# Editing a nanobody against a bacterial EthD family reductase

The target was a bacterial EthD family reductase: MMKVVFLVKRRGDLTVEEYRQYSTDVHAPMVTGLPGLRRYVVNYSLALDESQAPAYDGLVELWFESAEAFQSAMASDAGQAAVADQANFLDTGQTVMLVVDEVSLLG

The starting design was a 124-residue nanobody (VHH): EVQLVESGGGLVQPGGSLRLSCAASGRTLSNSDVGWYRQAPGKGRELVAGINGLFGLTGYADSVKGRFTISRDNAKNTLYLQMNSLRPEDTAVYYCAFFLINRLNAFGVDPDYWGQGTLVTVSS

Folding the sequences together gives this model.
């Protein structure tokens, strides 16, 4: 199992509401169709203080069967479409990616 | 603590070829976002070619597409730029660049480390 995490920042011309709507209603269906994807979770940031916007708009988690499955998914037509769609709602220069080794310590 | 050392620059005739090398130390280039930039006299640094470390995808500035090829040799920890069909407007100092953090498009932000640069002059 390979897990990829994105710490996302929305495109500067979108409101938080527009970002959340696009992410959930338009982008997410494209991602759920990726071959080898086992789990997909989108976490939307909450403001700690209403007078101060959070530094990032969300954290996205993807679980693939393997590193090979991830690379195949990204190379597929569905993967290429999903990656291309990111520019429609994300600041791709400020969005960070990590590949992680998930360790479950309770459960 | 990343060190980047470029080599391979020089004087070349229009239509000629050069291959630039960037030897990296302190960190491996594998899985990292890396690229070549250039700075012509009196201009800012511009991206020439890049490799997205996680996806392995390459990208090129429009002005060099079809003429330049970026590659890396992970065993030698070295980044290359093959420059063919060189033109006078390719005259610049070429810099290797390294990013500590993987991003969807790292080339939308400034690199964390630069090499010292290697001069390429395309002239008759």
């Amino acid at each position: 199992m390979m897990k990829v995490v994105f710490l996302v920042k929305r495109r500067g011309d979108l409101t938080v509401e527009e970002y959340r709507q696009y992410s959930t209603d338009v982008h997410a269906p494209m991602v759920t169709g990726l071959p080898g994807l086992r789990r997909y979770v989108v976490n939307y940031s909450l403001a700690l203080d209403e007078s101060q916007a959070p530094a990032y708009d969300g954290l996205v988690e993807l679980w693939f069967e393997s590193a090979e499955a991830f690379q195949s998914a990204m190379a597929s037509d569905a993967g290429q479409a999903a990656v291309a769609d990111q520019a429609n709602f994300l600041d791709t220069g400020q969005t960070v990616m990590l590949v992680v080794d998930e360790v479950s310590l309770l459960g | 603590e990343v060190q980047l050392v470029e080599s391979g620059g020089g004087l070349v005739q229009p239509g000629g070829s050069l291959r630039l090398s960037c030897a990296a130390s302190g960190r491996t280039l594998s899985n990292s976002d890396v690229g070549w930039y250039r700075q012509a006299p009196g201009k800012g640094r511009e991206l020439v070619a890049g490799i997205n470390g996680l996806f392995g995808l390459t990208g090129y500035a429009d002005s060099v597409k079809g003429r330049f090829t970026i590659s890396r040799d992970n065993a030698k920890n070295t980044l290359y730029l093959q420059m063919n069909s060189l033109r006078p407007e390719d005259t610049a100092v070429y810099y290797c660049a390294f990013f500590l953090i993987n991003r969807l498009n790292a080339f939308g932000v400034d690199p964390d480390y630069w090499g010292q640069g290697t001069l390429v002059t395309v002239s008759s």

All structures and outcomes here were predicted by computation, and none was measured. Numbering is sequential along each chain and follows no antibody scheme.

The binder's CDR3 lay along a target loop and strand, from T92 to M97, with binder N102, L104 and N105 forming backbone-to-backbone hydrogen bonds. Binder L104 nestled among target F6, Q86, T92, T95 and M97. From CDR2, L54 and F55 covered a hydrophobic patch of target F70, M74, M97 and V99.

## 1. I101Y

With I101Y in CDR3, the binder was predicted to be a looser partner than the starting design. Isoleucine had rested against target V96, which tyrosine only grazed, and binder L104 lost its contact with target M97. The ring probably fitted this small hydrophobic spot poorly, and I101 stayed.

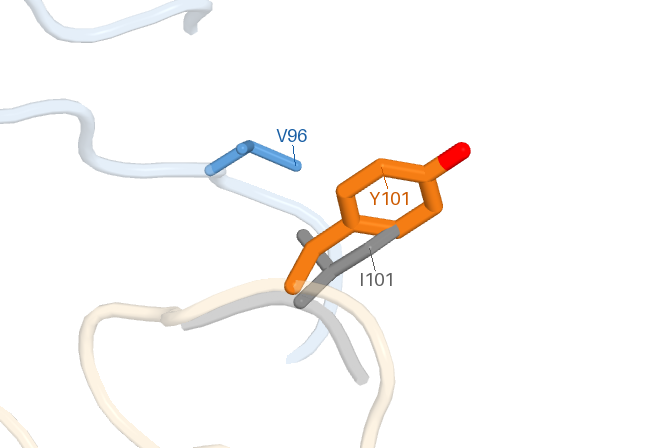
I101Y beside target V96, with the old side chain in gray, the new one in orange and the target in blue. Throughout, dashed lines are the polar contacts of just the one model drawn; the discussion ignores those that don't recur across predictions.

## 2. V109L

For V109L in CDR3, the computed verdict on binding was improvement. Valine had sat against target G93, whereas leucine only brushed G93 and Q94. Elsewhere, binder F55 gained contact with target F6, and binder L104 with target L90, so the benefit may have been indirect. This became the best design so far.

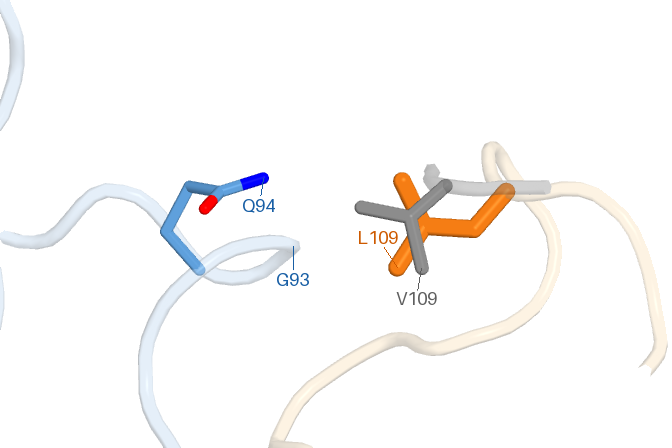
V109L near target G93 and Q94.

## 3. L109F

In predicted binding, L109F was inferior to the best design so far. The ring pressed against target G93, which leucine had only skimmed. Valine had also sat closer and fared worse, suggesting that closeness to this glycine was no advantage in itself. L109 stayed.

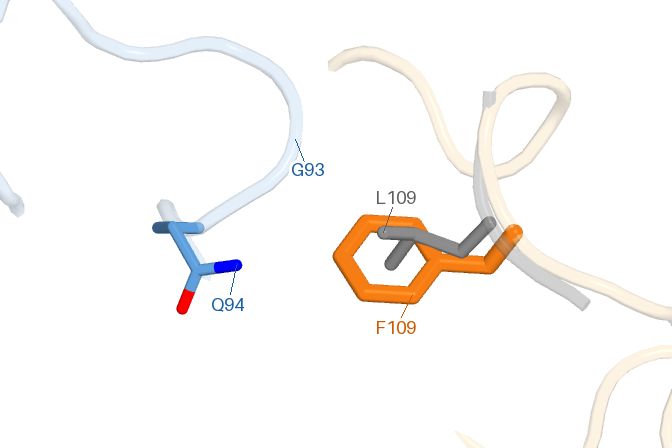
L109F near target G93 and Q94.

## 4. R103S

R103S in CDR3 made the binder a far looser partner in the prediction. Arginine had hydrogen-bonded to the backbone of target G93 and lain against T95 and V96. The serine design could not be placed reliably on the target, perhaps because so short a side chain could fill neither role. R103 was retained.

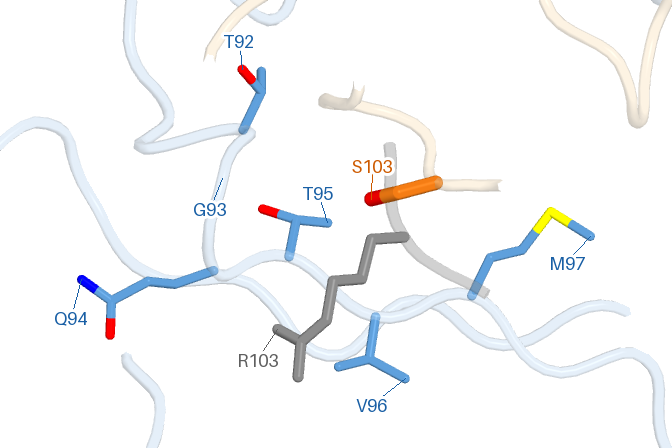
R103S with the target stretch from T92 to M97.

## 5. N102Y

The modelled verdict on N102Y in CDR3 was severely impaired binding. Like asparagine, tyrosine touched target M97 and shared a backbone hydrogen bond with it, so the contacts did not explain the loss. The edit was dropped.

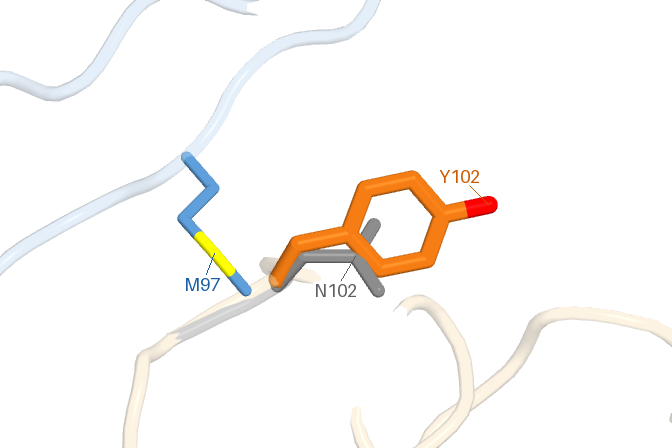
N102Y beside target M97.

## 6. L109K

L109K was expected to bind less well than the best design so far. Lysine kept leucine's faint contact with target G93 and Q94, and binder L54 gained contact with target F70. Neither observation explained the decline, though a charged tip may have suited the position less than a hydrophobic one. Leucine was kept.

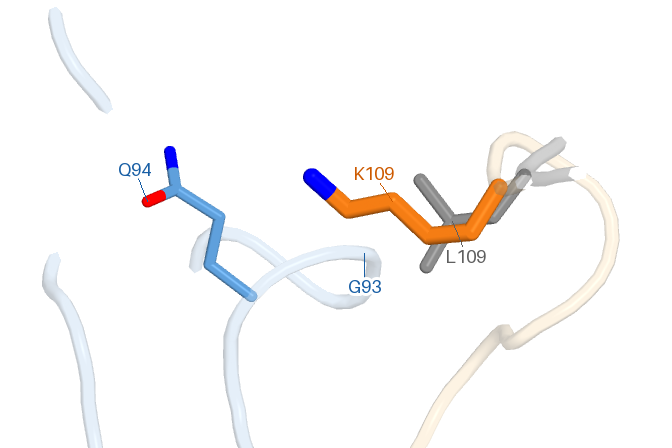
L109K near target G93 and Q94.

## 7. N52M

With N52M in CDR2, the target was predicted to find the binder a much looser partner. Asparagine had made only glancing contact with target M97, yet methionine left the binder without a dependable placement. The small polar residue may have supported the shape of CDR2, and it stayed.

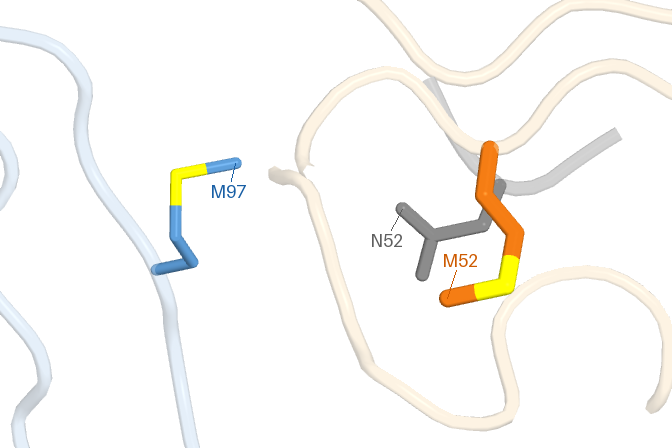
N52M near target M97.

## 8. L54G

For L54G in CDR2, the prediction was impaired binding. Leucine had covered target M97 and V99, while glycine scarcely reached F70 and M97. Binder L104 also lost contact with target M97. A new hydrogen bond from binder R103 to the backbone of target Q94 apparently could not offset the lost hydrophobic contact, and L54 remained.

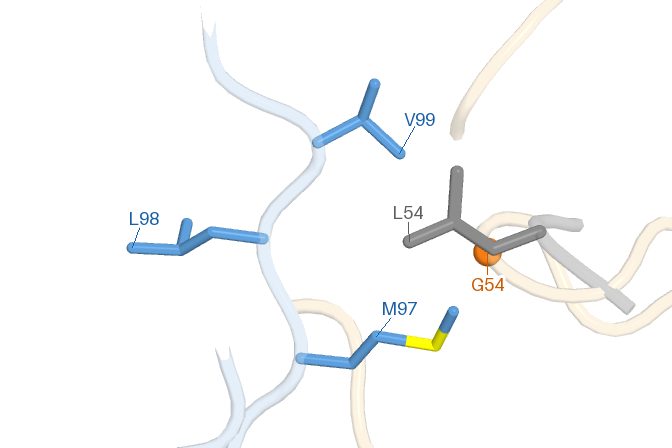
L54G with target M97, L98 and V99.

## 9. R103E

In computed binding, R103E fell far below the best design so far. As with serine, no trustworthy placement emerged. Glutamate is shorter than arginine and cannot donate a hydrogen bond to a backbone carbonyl, which plausibly cost it the link to target G93. The edit was discarded.

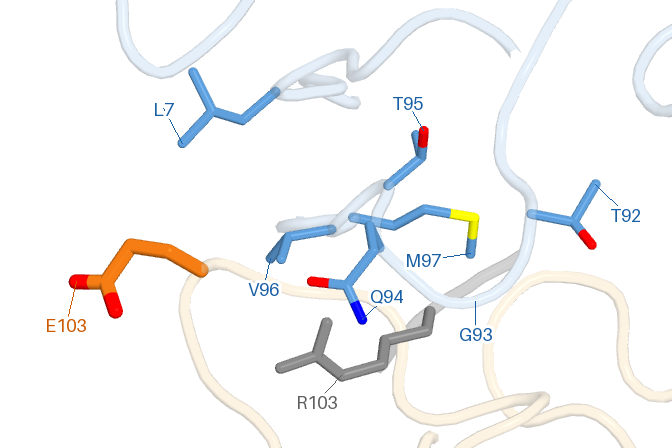
R103E laid onto the earlier design's pose, with target L7 and T92 to M97.

## 10. G108E

G108E in CDR3 gave the target a tighter predicted partner. Glycine had made no consistent contact. Glutamate hydrogen-bonded to target T92 and the G93 backbone and rested against both residues, while binder R103 added a bond to the backbone of target Q94. These gains apparently outweighed any repulsion from the nearby negative charge of target D91. This design, carrying V109L and G108E, became the best so far.

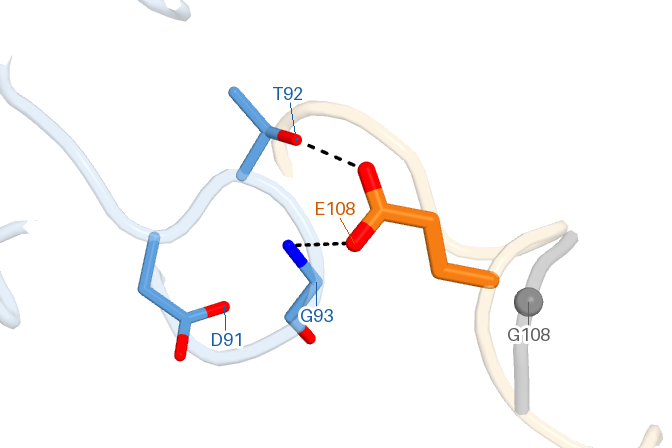
G108E with target D91, T92 and G93.

## 11. R103Y

The computed verdict on R103Y was impaired binding. Tyrosine lay against target G93, Q94 and V96, but gave up arginine's hydrogen bonds to the G93 and Q94 backbone and its contact with T95. Binder E108 also stopped resting against target G93. The ring's broad contact may explain why it cost less than serine or glutamate had. Arginine stayed.

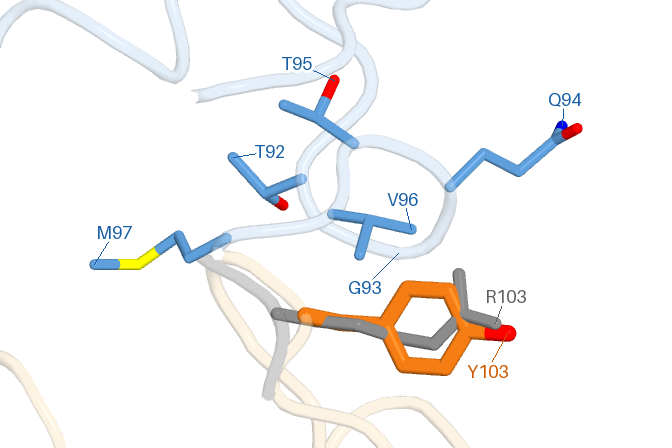
R103Y along target T92 to M97.

## 12. I101V

In predicted binding, I101V was on par with the best design so far. Valine met target V96 as isoleucine had. Together with the tyrosine result, this suggested that a compact, branched side chain was enough here. The edit was not carried forward.

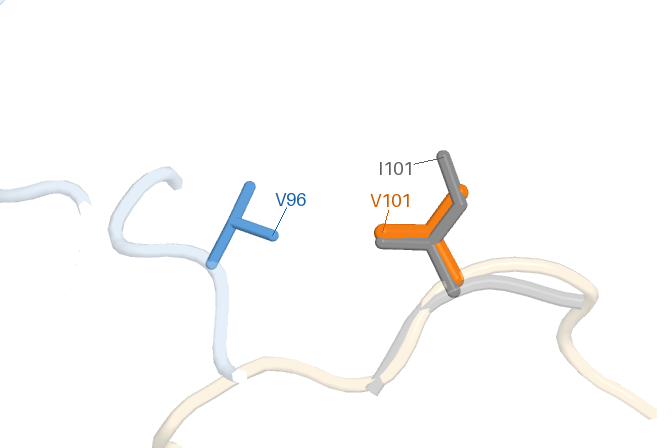
I101V beside target V96.

## 13. F55I

With F55I in CDR2, the binder was modelled as an essentially unchanged partner. Isoleucine kept the contacts with target M74 and M97 but lost F70 and V83, and binder L104 lost target L90. Covering the two methionines may have been the main job of this position. F55 stayed.

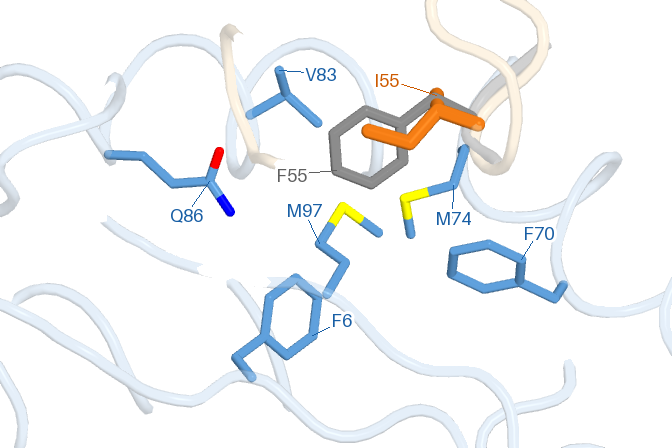
F55I among target F6, F70, M74, V83, Q86 and M97.

## 14. N105S

For N105S in CDR3, the predicted verdict was a large loss of binding. Serine preserved both the backbone hydrogen bond and the close contact with target T92, leaving the result unexplained by the contacts. N105 was retained.

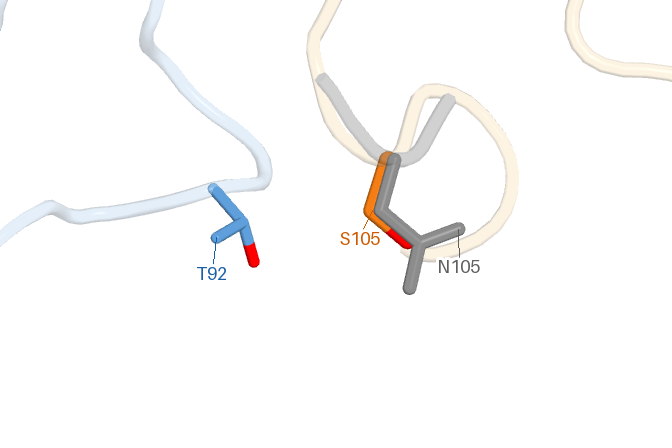
N105S beside target T92.

## 15. N102G

N102G left the binder far inferior to the best design so far in expected binding. The backbone bond to target M97 survived, but the packing against that residue disappeared. Binder R103 lost contact with target T95, while binder L54 gained target F70. Glycine may have made CDR3 too flexible, and the edit was dropped.

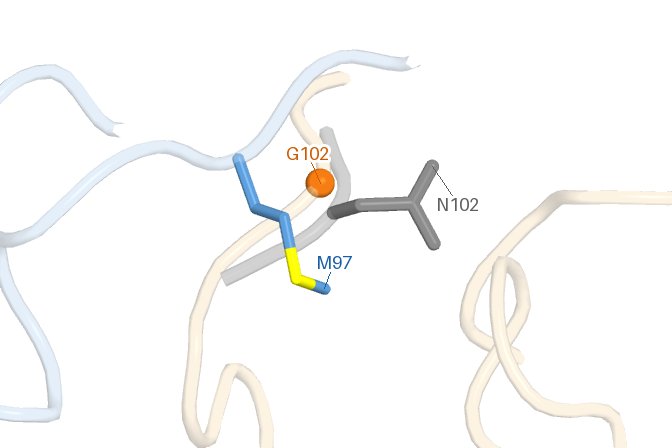
N102G beside target M97.

## 16. L104Y

L104Y in CDR3 produced a much looser predicted partner. Leucine had filled a pocket lined by target F6, Q86, L90, T92, T95 and M97, with backbone bonds to T92 and T95. The tyrosine design had no reliable bound arrangement, possibly because its ring and hydroxyl were too bulky for that space. It was set aside.

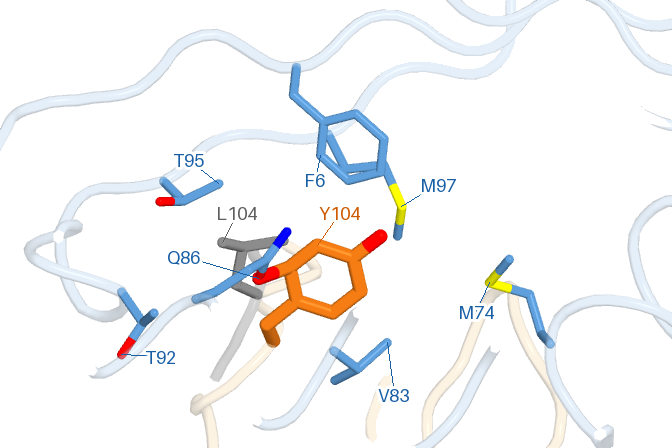
L104Y among target F6, M74, V83, Q86, T92, T95 and M97.

## 17. N102Q

The modelled verdict on N102Q was impaired binding. Glutamine kept the backbone bond to target M97 but no longer nestled against it, and binder L54 gained contact with target F70. The loss was milder than with tyrosine or glycine, suggesting that an amide helped and that asparagine's length fitted best. N102 stayed.

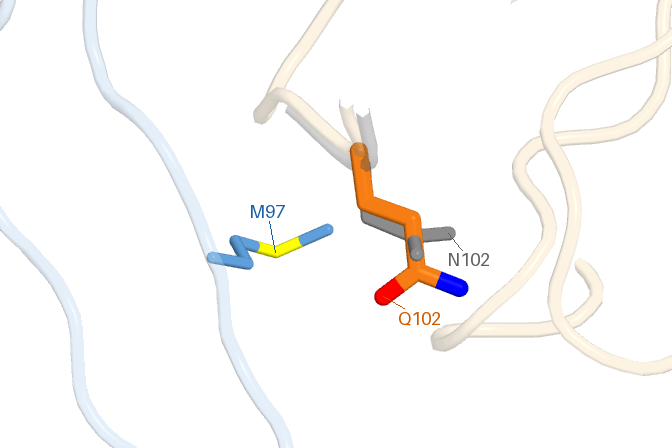
N102Q beside target M97.

## 18. L104I

In predicted binding, L104I was superior to the best design so far. Isoleucine kept the contacts with target F6, Q86, T92, T95 and M97 and the backbone bond to T95, but lost the L90 contact and the backbone bond to T92. Binder L54 gained contact with target L98. These changes did not clearly explain the gain, though the different branching may have seated the binder more comfortably. The edit was kept.

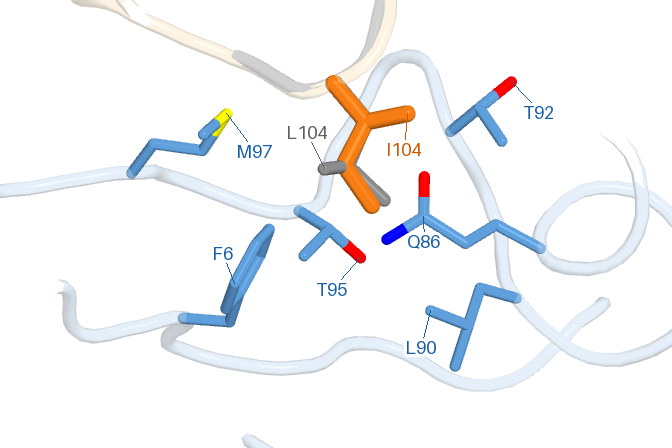
L104I among target F6, Q86, L90, T92, T95 and M97.

## The final design and what the target wants

The best design overall was: EVQLVESGGGLVQPGGSLRLSCAASGRTLSNSDVGWYRQAPGKGRELVAGINGLFGLTGYADSVKGRFTISRDNAKNTLYLQMNSLRPEDTAVYYCAFFLINRINAFELDPDYWGQGTLVTVSS

It carried L104I, G108E and V109L, and was predicted to bind far better than the starting design. Its confidently modelled interface also included hydrogen bonds from the backbone of binder G53 and L54 to target Q71, and contact between binder L57 and target V83.

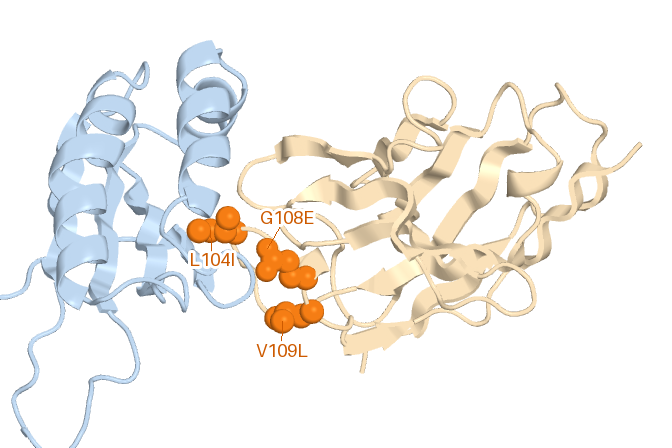
The whole final complex, with the target in pale blue, the binder in pale orange and the side chains changed by L104I, G108E and V109L as orange spheres.

The predictions favored a CDR3 that pairs its backbone with the target's T92 to M97 stretch and sets a branched aliphatic residue, preferably isoleucine, at binder position 104. They also favored side chains that hydrogen-bond to the target loop, namely arginine at 103 and glutamate at 108. Leucine did best at 109, and isoleucine or valine served at 101. In CDR2, they favored hydrophobic cover around target M97, from leucine at 54 and phenylalanine or isoleucine at 55.

The predictions argued against tyrosine at binder positions 101 to 104, serine or glutamate at 103, phenylalanine or lysine at 109, and glycine at 54. They also favored keeping the binder's asparagines at 52, 102 and 105, where every replacement tried weakened computed binding, sometimes with no visible change in contacts.